Interviewer: What surface does this minibinder cover on its target, the RNA polymerase alpha subunit from Rotaria?

Designer: An exposed strand edge near the start of the chain, and the helix beside it. The structures are models, so every effect on binding is computed rather than measured.

Interviewer: The target sequence is: MSNLEKLTLSLRVRGRNSFIDGIYLHNYVLTQMPHLHTFIFNIVTDFVRINQQLKPSSDDIRRTFIEKGYHVDCSVEYNDAKGGRCHVYSLPFNIERIRYITHSFSGGMFMNVRVLHMCDLTHPFEHDLFARISHSFPLLSNLTITNIMPQNENRSQQLVESEEASSIIEYSHLVELSFSYASTHIDYVEQFLCSLNTRLPCLSKLHVEYEHLVTVTKNFTRNTTRMNCAKLKHINFRRKLGIIRSKDFYLYFEES

The starting binder is: MERTLIKRVNATEEEADKQTLLQVAETIKEFEAEGVAGLYRFKILSDYFGVEAEATLEFKKKS

Modelled complex:
Amino acid sequence: MSNLEKLTLSLRVRGRNSFIDGIYLHNYVLTQMPHLHTFIFNIVTDFVRINQQLKPSSDDIRRTFIEKGYHVDCSVEYNDAKGGRCHVYSLPFNIERIRYITHSFSGGMFMNVRVLHMCDLTHPFEHDLFARISHSFPLLSNLTITNIMPQNENRSQQLVESEEASSIIEYSHLVELSFSYASTHIDYVEQFLCSLNTRLPCLSKLHVEYEHLVTVTKNFTRNTTRMNCAKLKHINFRRKLGIIRSKDFYLYFEES
Amino acid sequence: MERTLIKRVNATEEEADKQTLLQVAETIKEFEAEGVAGLYRFKILSDYFGVEAEATLEFKKKS
Repeated sequence: MSNLEKLTLSLRVRGRNSFIDGIYLHNYVLTQMPHLHTFIFNIVTDFVRINQQLKPSSDDIRRTFIEKGYHVDCSVEYNDAKGGRCHVYSLPFNIERIRYITHSFSGGMFMNVRVLHMCDLTHPFEHDLFARISHSFPLLSNLTITNIMPQNENRSQQLVESEEASSIIEYSHLVELSFSYASTHIDYVEQFLCSLNTRLPCLSKLHVEYEHLVTVTKNFTRNTTRMNCAKLKHINFRRKLGIIRSKDFYLYFEES
Repeated sequence: MERTLIKRVNATEEEADKQTLLQVAETIKEFEAEGVAGLYRFKILSDYFGVEAEATLEFKKKS
């Protein structure tokens, strides 16, 4: 038996016939750790095959944790195409790092989270999701994006015709932005680096494929990407030996 | 000090979540047996790719 007293667990499960609840965790996790007195968790059960006669509410799921002595927040959603989704997490949420945020993220306020990984294998991230992320994680300093799905075409048309000054998303404290190599569509580079979409006043570190950066900046000449790149001090790409950095490259990232 | 480990679970679709959670417990026991204070991180990956677990735990010196 384990003598572990404190555990932080992130768990993501898809395709179950039921949501993971406090009873299930007791039976399969907590019984293995009888000395555990601090259990911090973030659990997503997604694509649950719905029993039409039994659809647990968020309160039903929350009660199973409360009965075990845990304060939680819980959201439950049902969708004909996607089945059921349950997101349950311990309170107070003092985890500084979250992984496994998908397209179905619905909101919340996570005042302590500094590091976020958004990853989805089946659905694109859209502009409105990034707006929800900016509001839900006000102190976010490090963001990683993993998603190979292209964004919707309507997003580009919406931006071109907009005269609305307030549709731009701001990540006021974001210092480091990473697009997972070979696993992230170029649309997300456009989403974050174009000042018509996003403002990144504190961005200083960028991890991006070189070809994506060249394309989005129009070979380091595009004005609408200069603002978000103005304070960059470190750019990390998949390195090829012999990448020649042009005068435009150095002038583009020269800060005043 | 931070340590990272990745483990794989060979399980059927119907048992993958159970076996993944049992492997979380077993991995914690393995780190505990090492007897070294520090921060440990690990991932458990299922052969059925719909299940992932990531854990962070800290062992402190006995006072």

The first mutant combines L21P, K29Q and R41L. How does it fare?

Designer: It ranks lower, and the model cannot place it reliably. The binder's L21 originally rests against target L11, Y24 and V29. Proline probably disturbs both that contact and the helix, but the changes can't be separated. The starting design stays the incumbent, our best so far and the base for each mutant.

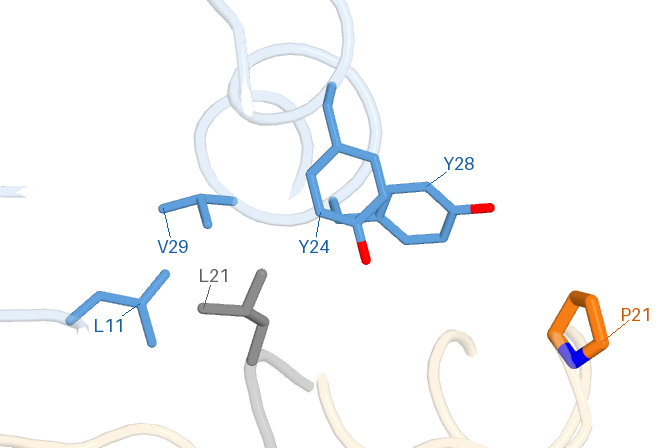
L21P is overlaid on the earlier pose near target L11, Y24, Y28 and V29, with the old side chain gray, the new one orange and target residues blue. In every panel, a dashed line is a polar contact in that particular model; some don't hold up in repeat predictions, and the text doesn't count them.

Interviewer: What about Y48F, E52Q and L57I together?

Designer: They are predicted to boost binding greatly, and this mutant becomes the incumbent. The binder shifts: the backbone hydrogen bond at its position 52 moves from target R12 to R14, and I57 meets target L7 and L9, where leucine met L4. Binder F48 makes no lasting contact. No single change can take the credit.

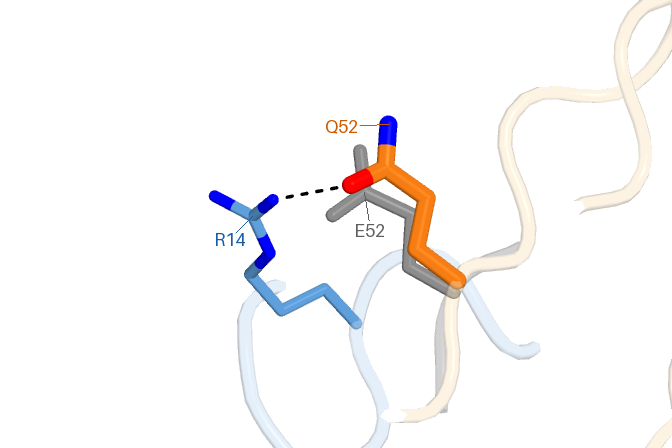
E52Q appears near target R14, with the old binder overlaid on the new pose.

Interviewer: And F59L, in the binder's tail?

Designer: It is predicted to be harmless, without displacing the incumbent. Either side chain leans on target L4, so that hydrophobic contact apparently needs no aromatic ring.

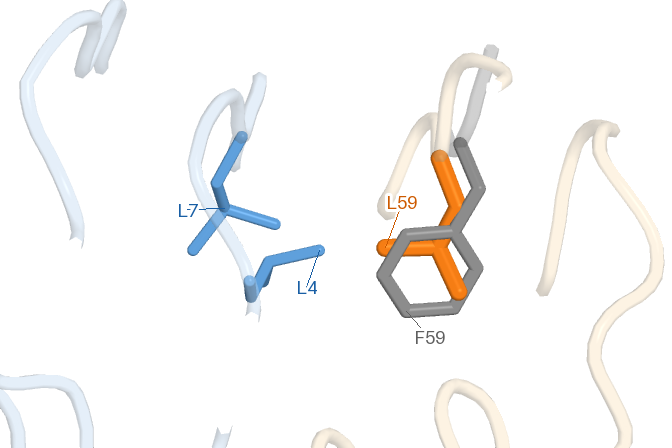
F59L is shown with target L4 and L7.

Interviewer: What does G50V do in the binder's third strand?

Designer: The modelled interface improves, and we keep the change. Glycine only grazes target R14 and G15, whereas valine forms a backbone hydrogen bond with R14, replacing the one from binder Q52. Valine favors strand geometry, which may steady the pairing. The pose also shifts, and binder E13 gains a salt bridge to target R49.

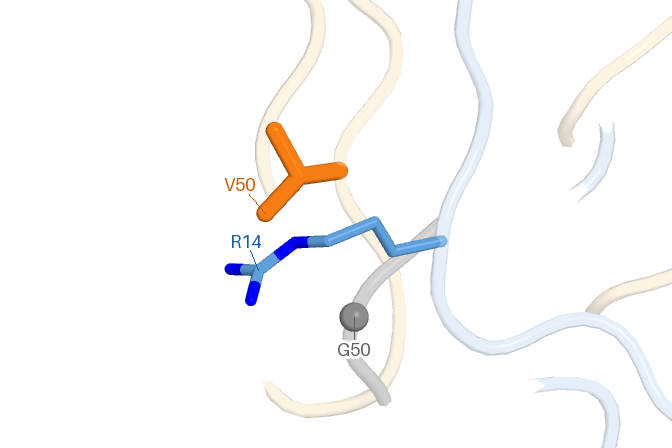
G50V is seen beside target R14, with the old binder overlaid on the new pose.

Interviewer: How about K29N, on the binder's helix?

Designer: That mutant ranks far lower. Both residues hydrogen-bond to target Q32, and a lost contact between binder D17 and target Y24 hardly explains so large a drop. Asparagine's poor fit in helices may contribute.

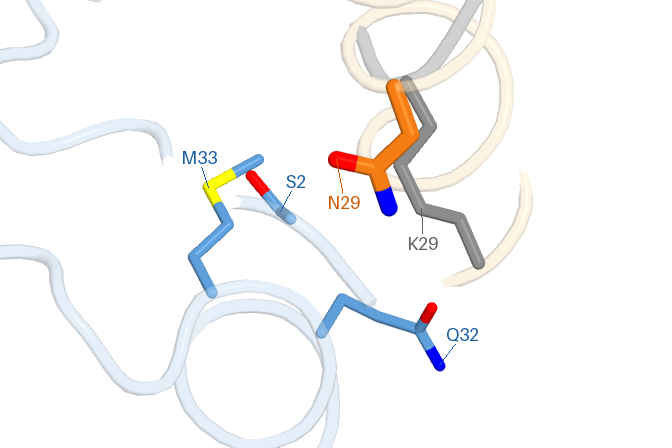
K29N is drawn with target S2, Q32 and M33.

Interviewer: Suppose we combine K18M, T20E and Q52W.

Designer: The modelled interface deteriorates sharply, leaving no dependable placement. In the incumbent, K18 lies against target Y28, T20 touches target V13 and hydrogen-bonds to R16, and Q52 pairs with the backbone of target R12. Any of the changes could be responsible.

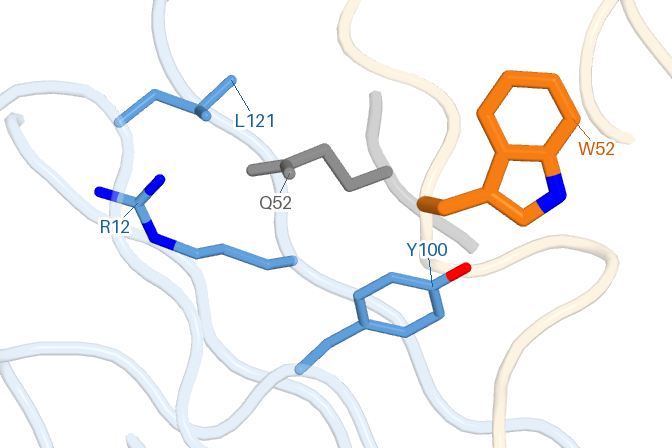
Q52W is overlaid on the earlier pose near target R12, Y100 and L121.

Interviewer: What happens with F48E, in a binder loop?

Designer: It is predicted to bind much more weakly. Phenylalanine only brushes target R14 and G15, and glutamate finds no steady partner. Yet the pose moves, separating binder F49 from target G15 and breaking binder T20's hydrogen bond to target R16. The ring may help shape the loop.

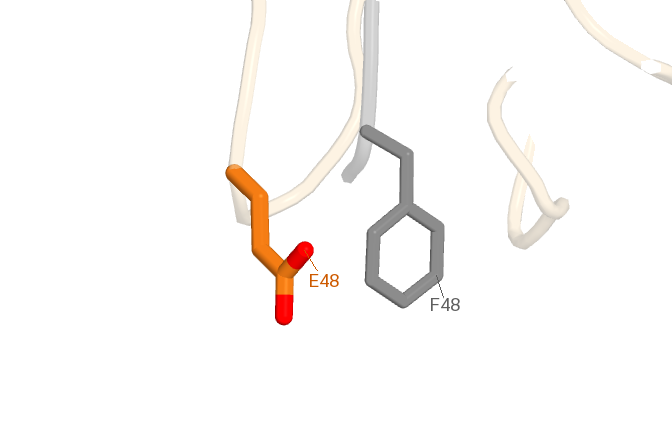
F48E is shown with the old binder overlaid on the new pose and no target residue close enough to draw.

Interviewer: And L22D with F48Y and A53Y?

Designer: Together they are predicted to be very harmful, and the docking becomes uncertain. Aspartate puts a charge where binder L22 meets target Y28, while tyrosine adds bulk where binder A53 skims target S10 and L11. Position 48 regains its original tyrosine. The blame can't be assigned.

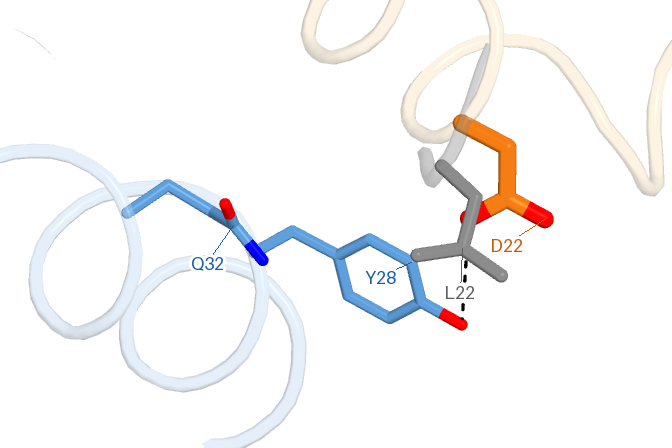
L22D appears with target Y28 and Q32.

Interviewer: What if Q52E restores the starting glutamate?

Designer: This mutant ranks higher and becomes the incumbent. The backbone hydrogen bond to target R12 remains, and the carboxylate adds a salt bridge to that arginine, a plausible source of the gain. Binder V24 also reaches target L11, and binder L21 trades target Y28 for L25.

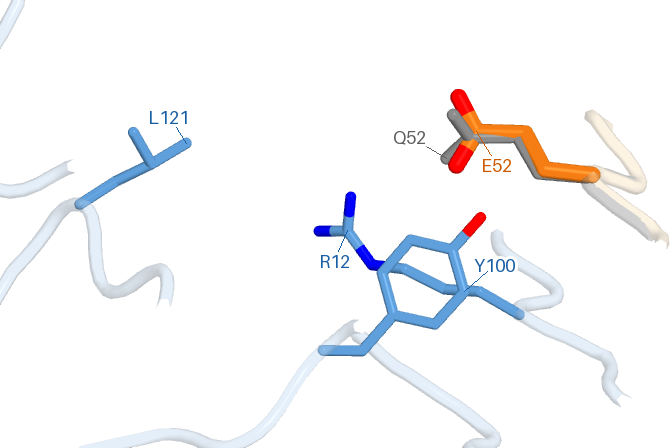
Q52E is shown alongside target R12, Y100 and L121.

Interviewer: Does shortening an acid with E32D matter?

Designer: The ranking holds about level, so the incumbent stays. Aspartate keeps hydrogen bonds to target S2 and the backbone of N3, but loses glutamate's reach to L4. That extra reach seems dispensable.

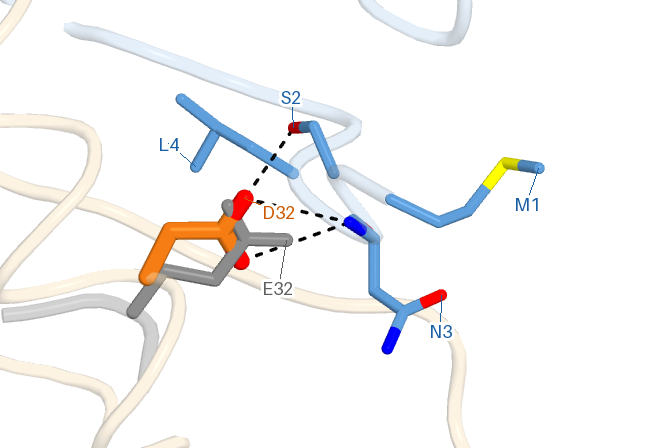
E32D is drawn with target M1, S2, N3 and L4.

Interviewer: How does T20V do?

Designer: It is predicted to diminish binding substantially. Valine has nearly the same shape and still touches target V13 and R16, but lacks the hydroxyl for hydrogen bonding to R16. Binder V24 also loses target L9 and L11. I infer that the hydroxyl helps seat the helix.

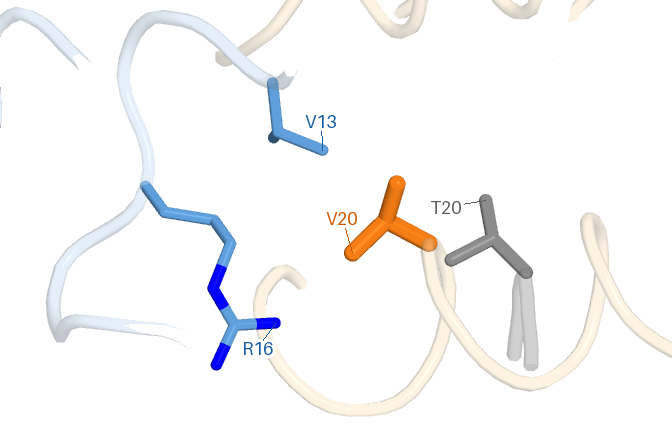
T20V sits beside target V13 and R16.

Interviewer: And adding a hydroxyl with F49Y?

Designer: Predicted binding is essentially unchanged, and we keep phenylalanine. Either ring lies against target G15, and the hydroxyl gains no evident partner.

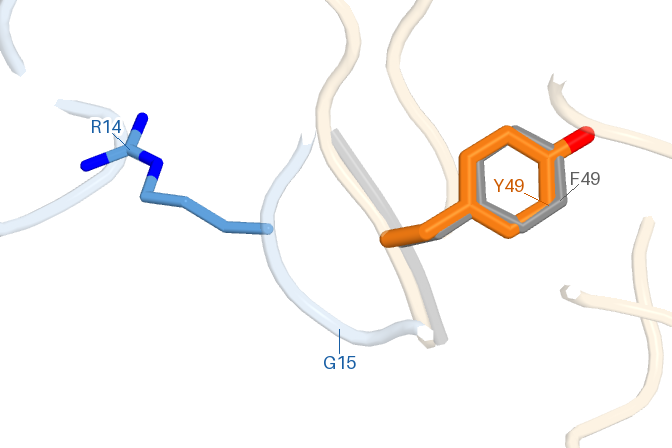
F49Y is shown with target R14 and G15.

Interviewer: What comes of E13K, E26D and R41W?

Designer: The mutant ranks about the same and isn't carried forward. Binder K13 keeps the backbone hydrogen bond to target N17 but loses the salt bridge to R49. Position 26 still only grazes target Q32. Binder W41 replaces a positive charge near target R97 and R99, touching R99 and hydrogen-bonding to Y100. Gains and losses may cancel.

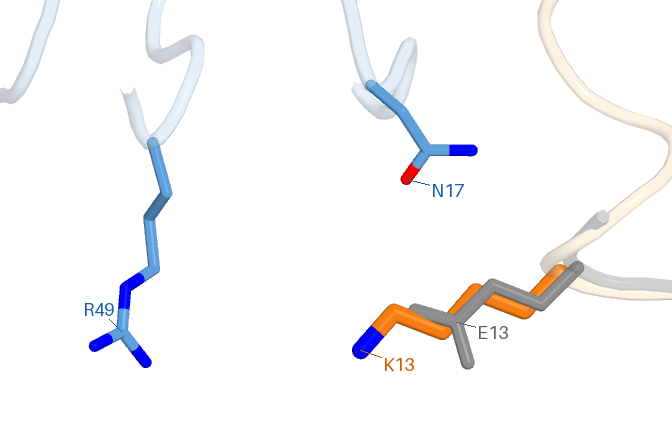
E13K appears with target N17 and R49.

Interviewer: What about L22S?

Designer: It is predicted to be harmless, though no advance. Serine gives up most of leucine's contact with target Y28, suggesting that this contact contributes little.

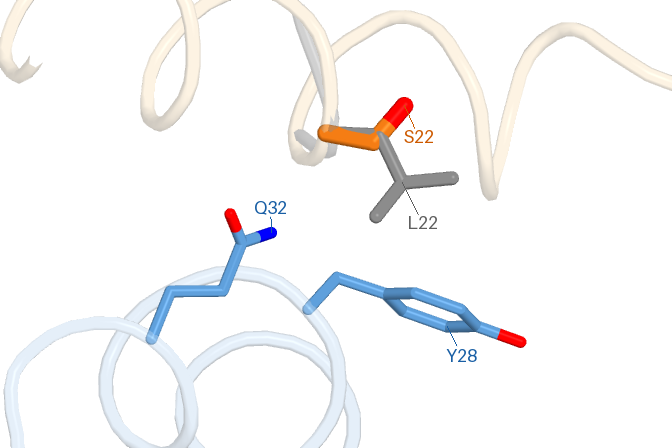
L22S is drawn near target Y28 and Q32.

Interviewer: How does D17Q compare?

Designer: The modelled interface is about as good, so aspartate stays. Glutamine drops the hydrogen bonds to target S18 and the contact with Y24, but bonds to R16 and N17. Binder T20 loses its own bond to target R16, so the new bonds may compensate.

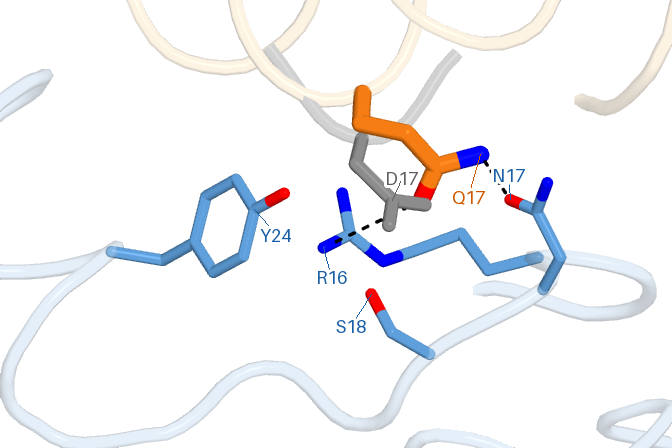
D17Q is shown among target R16, N17, S18 and Y24.

Interviewer: And L22I?

Designer: The ranking scarcely moves, and the incumbent stands. Isoleucine meets target Y28 as leucine does. Since serine is tolerated too, this position seems permissive.

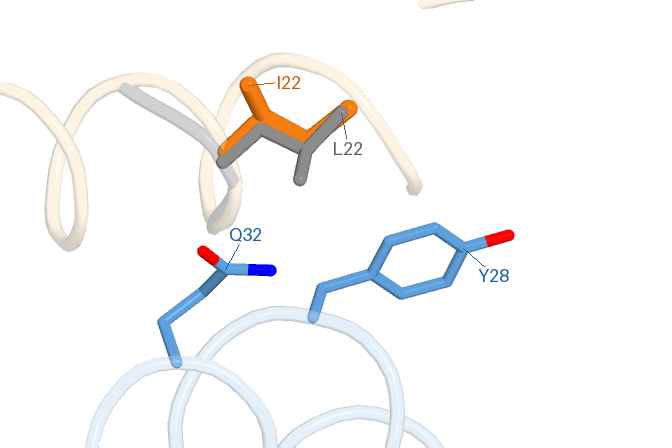
L22I appears beside target Y28 and Q32.

Interviewer: What does reversing a charge with R41E do, in the binder's second strand?

Designer: It is predicted to be very harmful. Binder R41 sits near target R97 and R99, so an acid might seem complementary. Instead the pose shifts, glutamate merely brushes target K6, and binder D17 loses its hydrogen bonds to target S18.

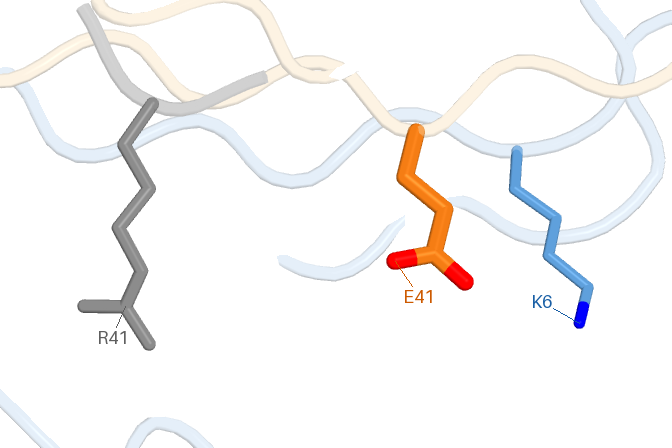
R41E is seen near target K6, with the old binder overlaid on the new pose.

Interviewer: And R41I?

Designer: It ranks far lower, with no trustworthy placement. Removing the like charge is evidently not enough. Tryptophan is tolerated here alongside other changes, so a large side chain may matter, but the contacts don't settle why.

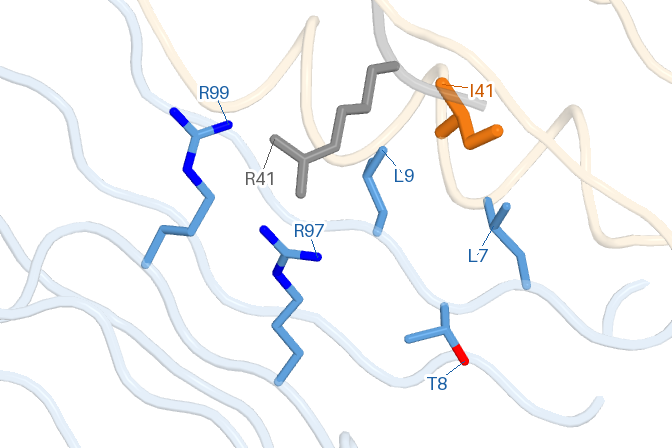
R41I is overlaid on the earlier pose near target L7, T8, L9, R97 and R99.

Interviewer: Which design comes out best overall?

Designer: The incumbent left by Q52E. It differs from the start by Y48F, G50V and L57I, ranks far higher, and has a confidently modelled interface.

Its sequence is: MERTLIKRVNATEEEADKQTLLQVAETIKEFEAEGVAGLYRFKILSDFFVVEAEATIEFKKKS

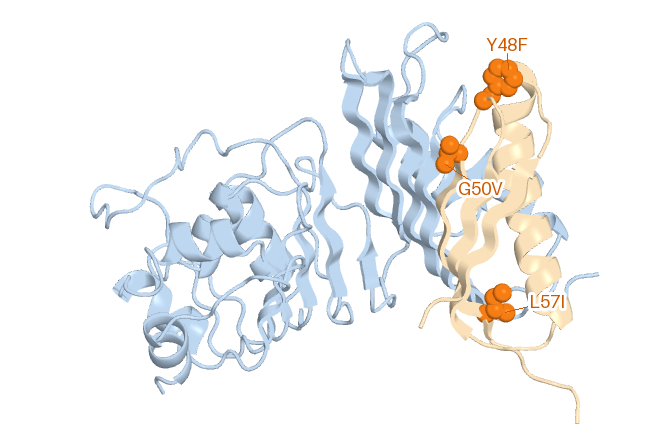
The final complex shows the target in pale blue and the binder in pale orange, with side chains that differ from the start as orange spheres.

Interviewer: So what does this target want from a binder?

Designer: The predictions favor a strand paired with its exposed edge: binder positions 50, 52, 54 and 56 bond to the backbones of target R14, R12, S10 and T8. Valine suits 50, and glutamate at 52 complements target R12.

Alongside, hydrophobic binder residues L21, V24, I28 and I57 cover target L4, L7, L9, L11, Y24 and V29, though none is tested alone. Polar residues hold the helix at either end: threonine at 20 and aspartate or glutamine at 17 by the target's R16 loop, and either acid at 32 by target S2. Binder positions 22, 49 and 59 allow some variation.

The models favor keeping the binder's K29, R41 and F48, and avoiding valine at 20, asparagine at 29, glutamate or isoleucine at 41, and glutamate at 48. A side chain with little direct contact can still matter greatly to predicted binding.